# Shaping a nanobody against a tail fiber assembly protein

The target is a tail fiber assembly protein from Enterobacterales, and the binder is a 122-residue nanobody.

Target sequence: MKYYKDKDNIIYAYDAYGTQDSFIKDGLVLITRSEARAIINPPLTKEQEIVNAEQRKNFLINFASSVIQPLADAKAGGYIVDLDIPKLEEWQRYRYALTKVDTSNAPDVIFPTAPSE

Starting nanobody: QVQLVESGGGLVQAGGSLRLSCAASGRIYSIYTMAWFRRAPGKEREFVAAIDWSNGRAYYTDSVKGRFTISRDHAKNTVSLQMNSLRPEDTAVYYCAAGTDDFIFEDDVTSWGQGTRVTVSA

Modelled complex:
Amino acid sequence: MKYYKDKDNIIYAYDAYGTQDSFIKDGLVLITRSEARAIINPPLTKEQEIVNAEQRKNFLINFASSVIQPLADAKAGGYIVDLDIPKLEEWQRYRYALTKVDTSNAPDVIFPTAPSE
Amino acid sequence: QVQLVESGGGLVQAGGSLRLSCAASGRIYSIYTMAWFRRAPGKEREFVAAIDWSNGRAYYTDSVKGRFTISRDHAKNTVSLQMNSLRPEDTAVYYCAAGTDDFIFEDDVTSWGQGTRVTVSA
């Protein structure tokens, strides 16, 4: 993709092979993909990156809890189907692993891989 | 992997408002960014707004800043676009988009909605 900006920092993308070049407005400035990204999503501070990682961690824990709760209820009630027993265990291990994620090294945080569906 | 369904498009007079909604389903835990793009007749699809799914940080193209607001709701797995002070040049098909990275270019979109038409009459 080729990226351009106008004087108001609106970003335009065209194919790299020139098949759309006749549609490119006059007065646009060719920019790199990295420059286009920086205009739309300016670099974050270290503190902002840590907050982002914490919020991602919390989102994933809450999502895992929503998967776990009905399965755990079914197991406790004695009506869980056999296929769901390993599914419950995988999601419980995933949620536990998430609680161990250290976000202080953001953006270089490694999140565990969610169970396959 | 993620399915996106838009709603809320329609016909509105200039100066009016619309709210678009996009429901996400499937592997929602893989979503990093949700966005709105639009395609006006005879034009290329362009970025409108994006929101970081986890932290709610929003980004806008300059032509909609101050008029449009993107928001997300984790409980409903939706992203919304509140469009105020609409202008005839906002007439377009609006597309909901999702990606697995923290940027929102068309070629980085991993899932698209079907689009919802917004027509702003003078």

The site is largely helical. It includes one stretch bearing R33, R37, I40 and N41, another bearing N52, Q55, R56, F59 and F63, and nearby W91 and A114. Numbering is sequential along each chain and follows no antibody scheme.

Every effect reported here comes from a computed rating of a predicted structure, with nothing measured. Each design alters the current lead, the best so far, and its changes carry forward only if it takes over that role.

## CDR1 and its companion loops

What do Y29F and Y32N do in CDR1? The starting nanobody has no reliable placement on the target, so the contacts of both tyrosines are unknown.

Result: The design ranks worse. Its placement is also uncertain, leaving no contacts to explain the drop.

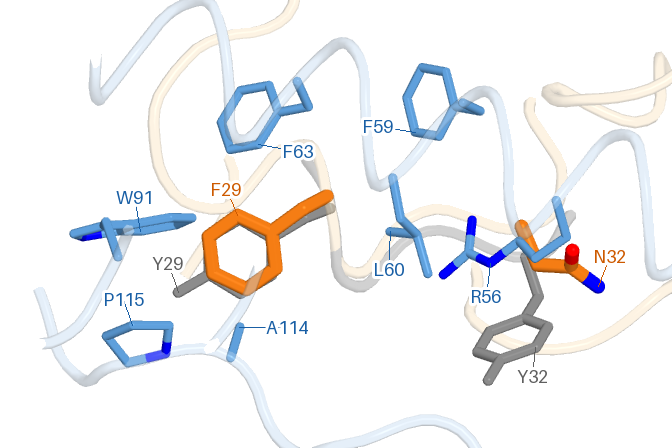
Y29F and Y32N near target R56, F59, F63 and W91, with old side chains gray, new ones orange and target residues blue. Throughout, dashed lines are the polar contacts of just the one model drawn; only those that persist from model to model count as bonds in the text.

How does Y29R fare alongside D102S and F103P in CDR3, again with the old contacts unknown?

Result: The combination is predicted to be harmful. It shifts the charge toward positive and adds a rigid proline, but without a dependable complex the cause stays open.

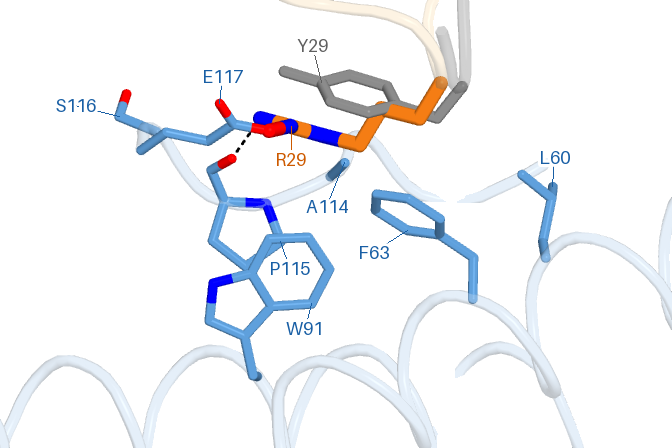
Y29R near target F63, W91, A114 and E117.

What about S30Q in CDR1 with D102N in CDR3, which lengthen one polar side chain and neutralize another?

Result: The modelled interface improves, and this becomes the current lead. The nanobody now has a defined placement, although Q30 only grazes target R56 and N102 has no consistent partner. These contacts explain little, and neither change can take sole credit.

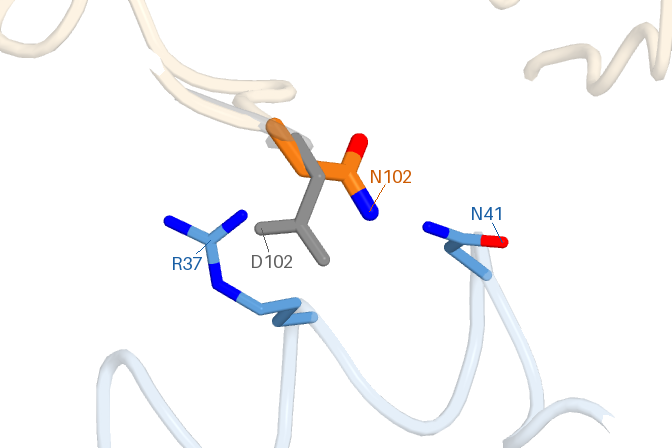
D102N beside target R37 and N41.

What follows from Y29L with S54F and Y59W in CDR2? Binder Y29 rests against target F63, W91 and A114, and its backbone hydrogen-bonds to R56. Binder S54 touches target Q55 and R56, while binder Y59 touches target N41.

Result: The ranking is about the same, and the changes are set aside. L29 meets target L60, F63 and W91, F54 meets target R56 and F59, and W59 meets target I40 and N41. Added nonpolar contact may offset the hydrogen bonds lost from binder positions 29 and 31 to target R56, and from binder E44 to target Q20.

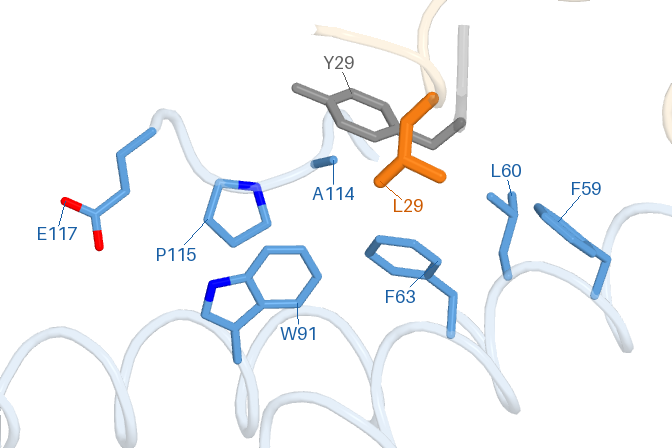
Y29L among target L60, F63, W91 and A114.

Binder Y32 lies against target R56. What happens when Y32F removes its hydroxyl?

Result: The modelled interface deteriorates, and the placement becomes unreliable. The hydroxyl seems useful in this sequence context, though the contacts do not show why.

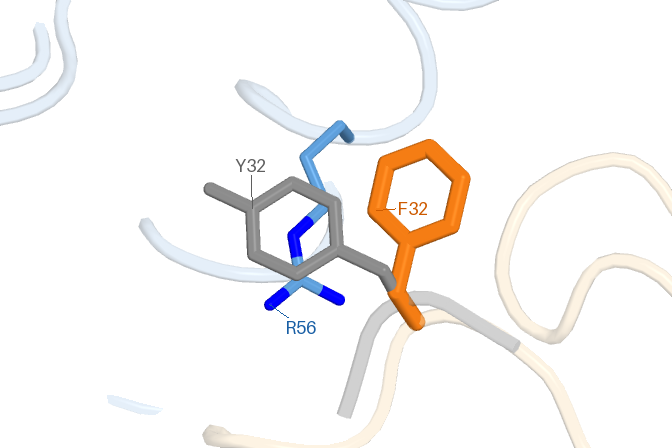
Y32F beside target R56.

## CDR2 and the surface around target N52

Binder N55 hydrogen-bonds to target N52 and leans on target Q55. What does N55D do?

Result: It ranks far better and becomes the current lead. D55 keeps the hydrogen bond and now sits against target N52, which gains another from binder D52. Framework contacts with target Q20 and I40 lapse. Aspartate resembles asparagine in shape but is a stronger hydrogen-bond acceptor, so it may organize this polar patch better. Its charge may also suit a helix carrying target R56.

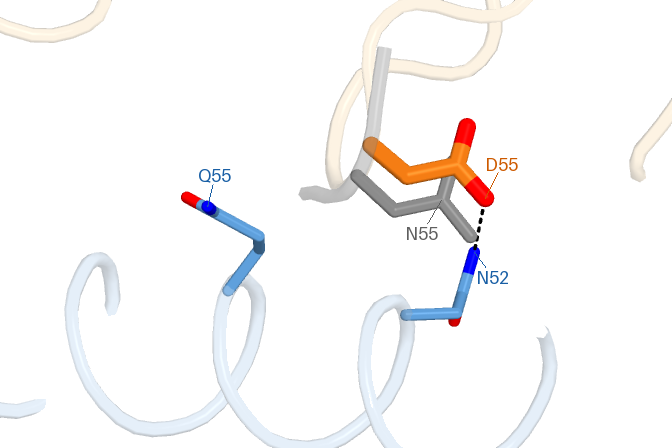
N55D beside target N52 and Q55.

What is the effect of S54A with D55S? Binder S54 currently touches target R56, and D55 bonds to target N52.

Result: The modelled interface deteriorates sharply. A54 contacts target Q55 and R56, but S55 only brushes target N52 and Q55, and binder D52 loses its hydrogen bond too. Serine is plausibly too short to sustain this network, though A54 could contribute to the drop.

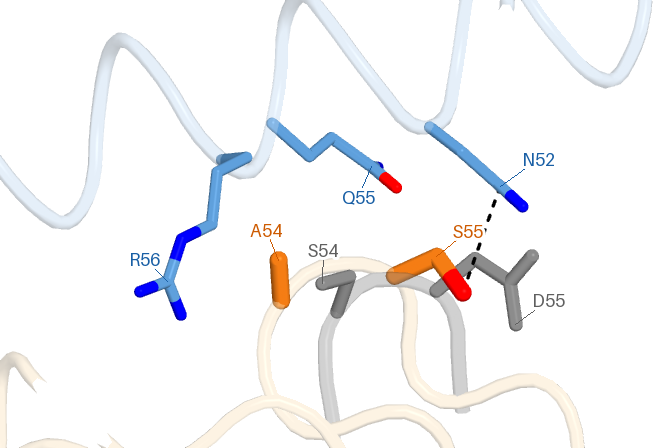
S54A and D55S near target N52, Q55 and R56.

How do I31Y, D55N and D108F fare together? The backbone of binder I31 bonds to target R56, D55 bonds to target N52, and D108 forms salt bridges with target R33 and R37.

Result: The design ranks far worse and cannot be placed reliably. It undoes the helpful N55D and removes an acid facing arginines, both likely costs. The share of I31Y is unknown.

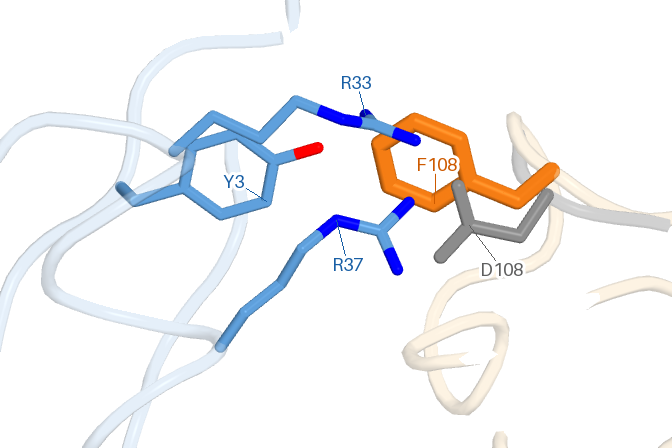
D108F laid onto the earlier design's pose, near target Y3, R33 and R37.

Binder Y59 now makes only glancing contact with target I40 and N41. What does Y59S do?

Result: The change is predicted to be harmless, but it is not kept. S59 has no lasting target contact, and binder F103 slips off target I40. The ring at binder position 59 appears to contribute little.

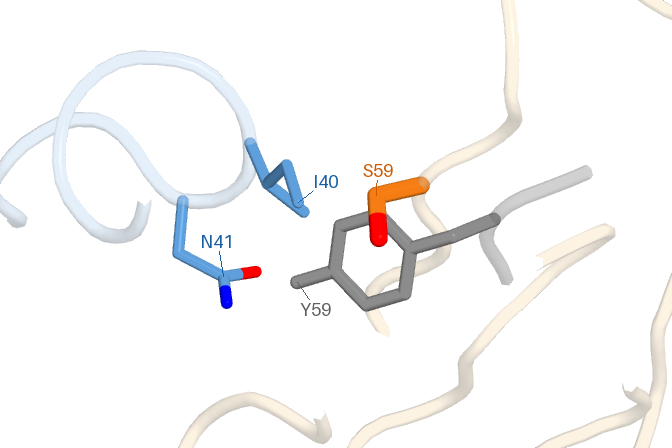
Y59S near target I40 and N41.

## CDR1 and the helix carrying target R56, F59 and F63

What comes of G26K, Y32D and D101S? Binder G26 skims target F63, Y32 lies against target R56, and D101 forms a salt bridge with target R37.

Result: This set is predicted to be very harmful, and no dependable placement emerges. Losing the ring beside target R56 or the charge beside R37 could be responsible, as could replacing a flexible glycine.

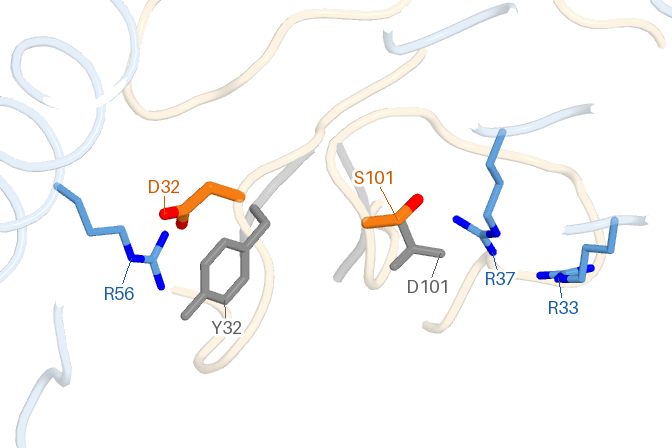
D101S and Y32D laid onto the earlier design's pose, with target R33, R37 and R56.

Binder I28 nestles against target F59 and F63. How does I28T compare?

Result: It ranks far worse, with the placement now uncertain. Threonine is branched like isoleucine but smaller and polar, so this lone change suggests that the target's phenylalanines need a hydrophobic partner.

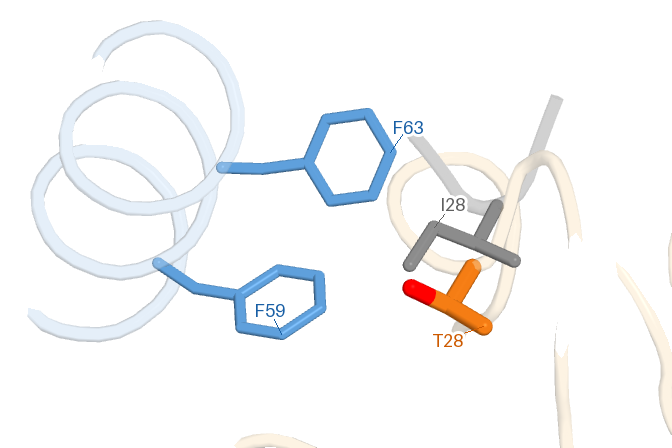
I28T beside target F59 and F63.

What if Q30S accompanies Y32F? Binder Q30 lightly touches target R56, and Y32 rests on the same arginine.

Result: The modelled interface deteriorates greatly. S30 and F32 make much the same contacts as before, while binder F103 leaves target I40. So little difference hardly explains so large a drop.

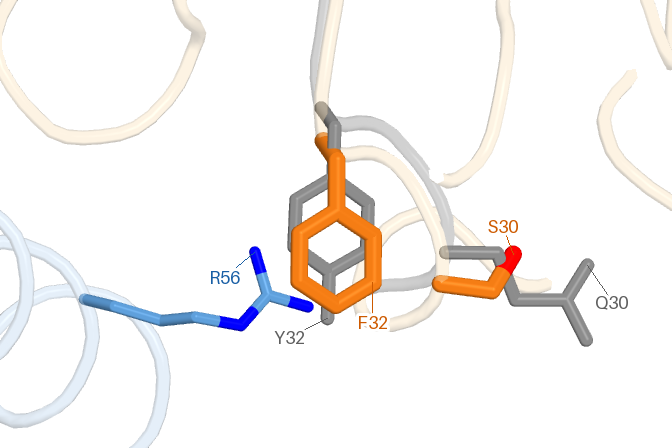
Y32F and Q30S beside target R56.

How does the nanobody respond to G26Y, R57M and F103S? Binder G26 grazes target F63, R57 touches target L44, and F103 covers target I40 and N41.

Result: The design ranks far worse and has no trustworthy placement. Added bulk in CDR1 or lost packing in the other loops may matter, but their effects cannot be separated.

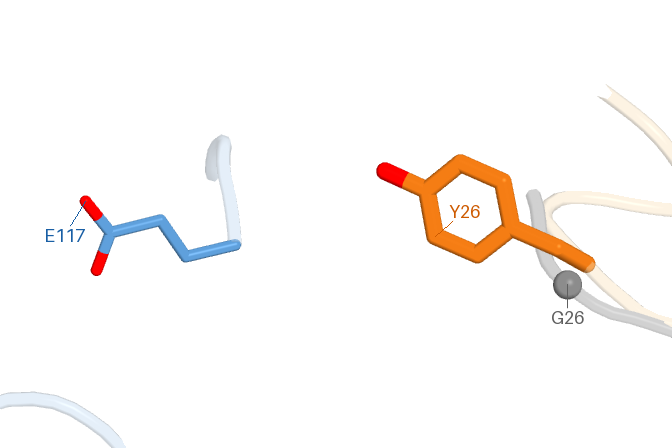
G26Y laid onto the earlier design's pose, near target E117.

## CDR3 and target R33 and R37

What do Y32F, N102D and F103I do together? Binder Y32 contacts target R56, N102 just reaches target N41, and F103 lies on target I40 and N41.

Result: The modelled interface improves, and all three changes enter the current lead. F32 stays on target R56, while D102 forms a salt bridge with target R37 and a hydrogen bond with N41. I103 has no steady partner. Elsewhere, binder F105 leaves target A36 and I40, D108 loses its bridge to target R33, and framework E44 meets target M1 and the like-charged D15.

The bonds from D102 are a plausible source of the gain, though no design isolates them. Y32F was harmful alone, so its cost may depend on context or be outweighed here.

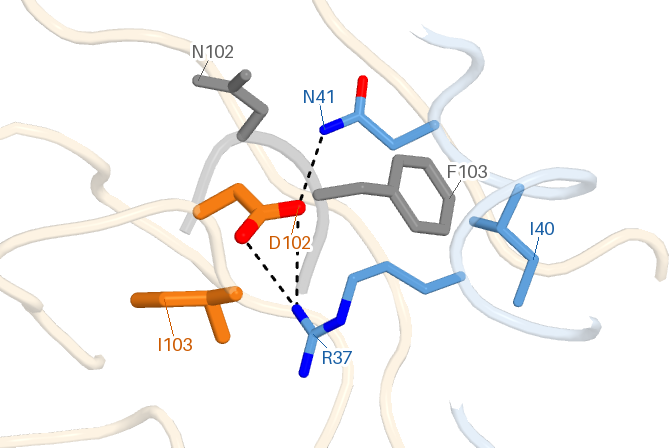
N102D and F103I near target R37, I40 and N41.

What is the effect of Y29H, D102R and F105Y? Binder Y29 sits against target F63, W91 and A114, D102 bonds to target R37 and N41, and F105 touches target Y3, R33 and R37.

Result: The trio is predicted to be very harmful, leaving the placement unresolved. R102 would put a positive charge near target R37, a likely repulsion. The more polar rings at 29 and 105 may add to the cost.

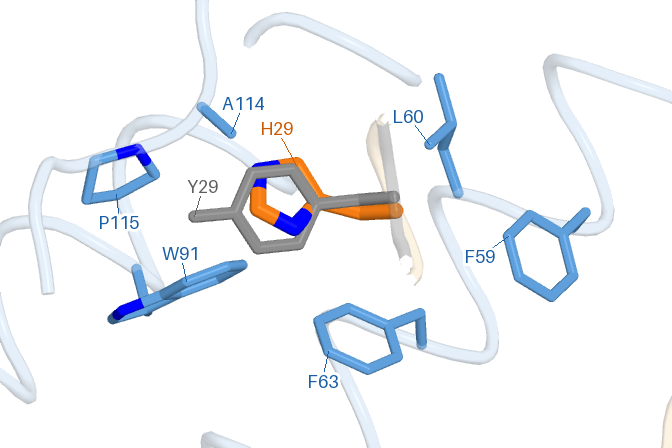
Y29H laid onto the earlier design's pose, near target F63, W91 and A114.

What happens with F105E and D108W, which trade a ring for an acid and an acid for a ring? Binder F105 rests on target Y3, R33 and R37, and D108 pairs with target R37.

Result: The design ranks far worse, and its position on the target is unclear. Net charge is unchanged, which suggests that the exact location of rings and acids matters.

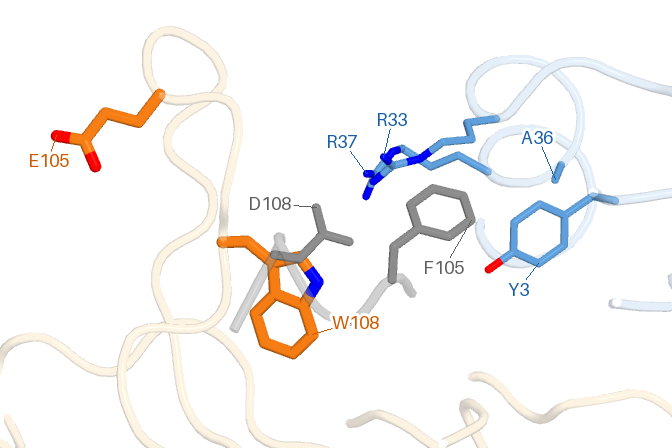
F105E and D108W laid onto the earlier design's pose, with target Y3, R33, A36 and R37.

## The CDR1 backbone and target R56

How do the conservative changes Y29F, D55N and D101E fare? Binder Y29 contacts target F63, W91 and A114, with its backbone bonded to R56. Binder D55 bonds to target N52, and D101 now has no regular partner.

Result: The modelled interface deteriorates markedly. F29 keeps these contacts except target W91, N55 still bonds to target N52, and E101 remains unengaged. Binder I28 also leaves target F59. Reversing N55D is a likely contributor, possibly compounded by thinner hydrophobic packing.

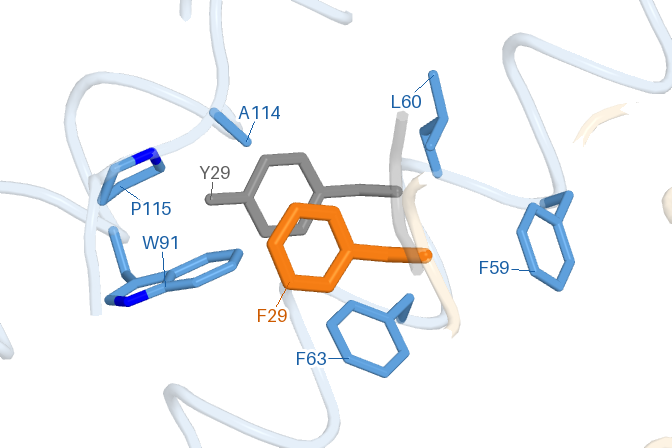
Y29F among target F59, F63, W91 and A114.

Binder I31 hydrogen-bonds to target R56 through its backbone. What does I31S do?

Result: It ranks worse. S31 makes no sustained contact, binder Y29 loses its backbone bond to target R56, and I28 comes away from target F59 and F63. The isoleucine side chain probably helps shape CDR1, positioning its neighbors against the target.

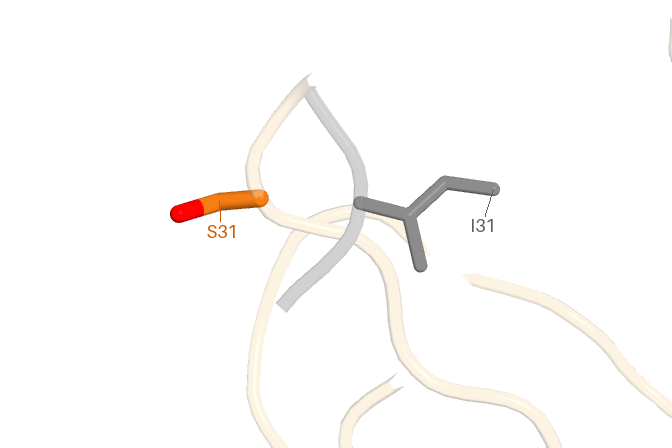
I31S, with no target residue close enough to be drawn.

## What this target wants from a binder

The best design overall carries S30Q, Y32F, N55D and F103I, with position 102 back at its original aspartate. It ranks far better than the start, and its interface is predicted with confidence.

Final nanobody: QVQLVESGGGLVQAGGSLRLSCAASGRIYQIFTMAWFRRAPGKEREFVAAIDWSDGRAYYTDSVKGRFTISRDHAKNTVSLQMNSLRPEDTAVYYCAAGTDDIIFEDDVTSWGQGTRVTVSA

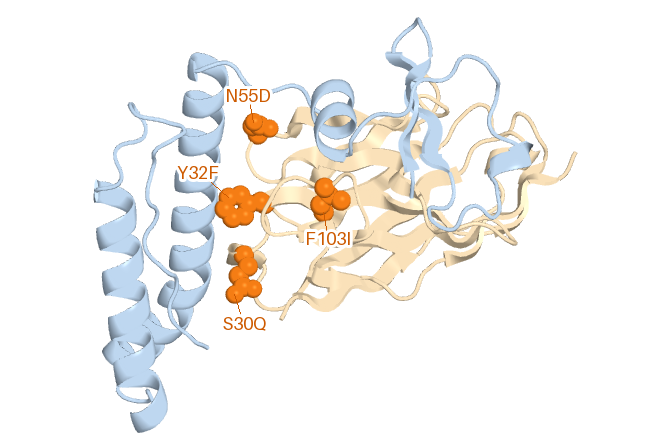
The whole final complex, with the target pale blue, the binder pale orange and side chains that differ from the start as orange spheres.

In CDR1, the predictions favor hydrophobic I28 against target F59 and F63, and a large side chain such as Y29 against target F63, W91 and A114. They also favor I31, apparently as loop support, and the best design retains Q30 and a ring at 32 beside target R56.

In CDR2, aspartate at 55 is the clearest single gain, joining binder D52 in hydrogen bonds to target N52. Binder position 59 is tolerant.

In CDR3, the favored arrangement sets D102 and D108 against target R37, D107 against target R33, and F105 across both arginines and target Y3. This evidence is less direct, since CDR3 changes always come in combinations.

The predictions argue against small polar residues at binder positions 28 and 31 and against replacing D55. More tentatively, they disfavor a positive charge facing target R37 and an exchange of ring and acid between binder positions 105 and 108.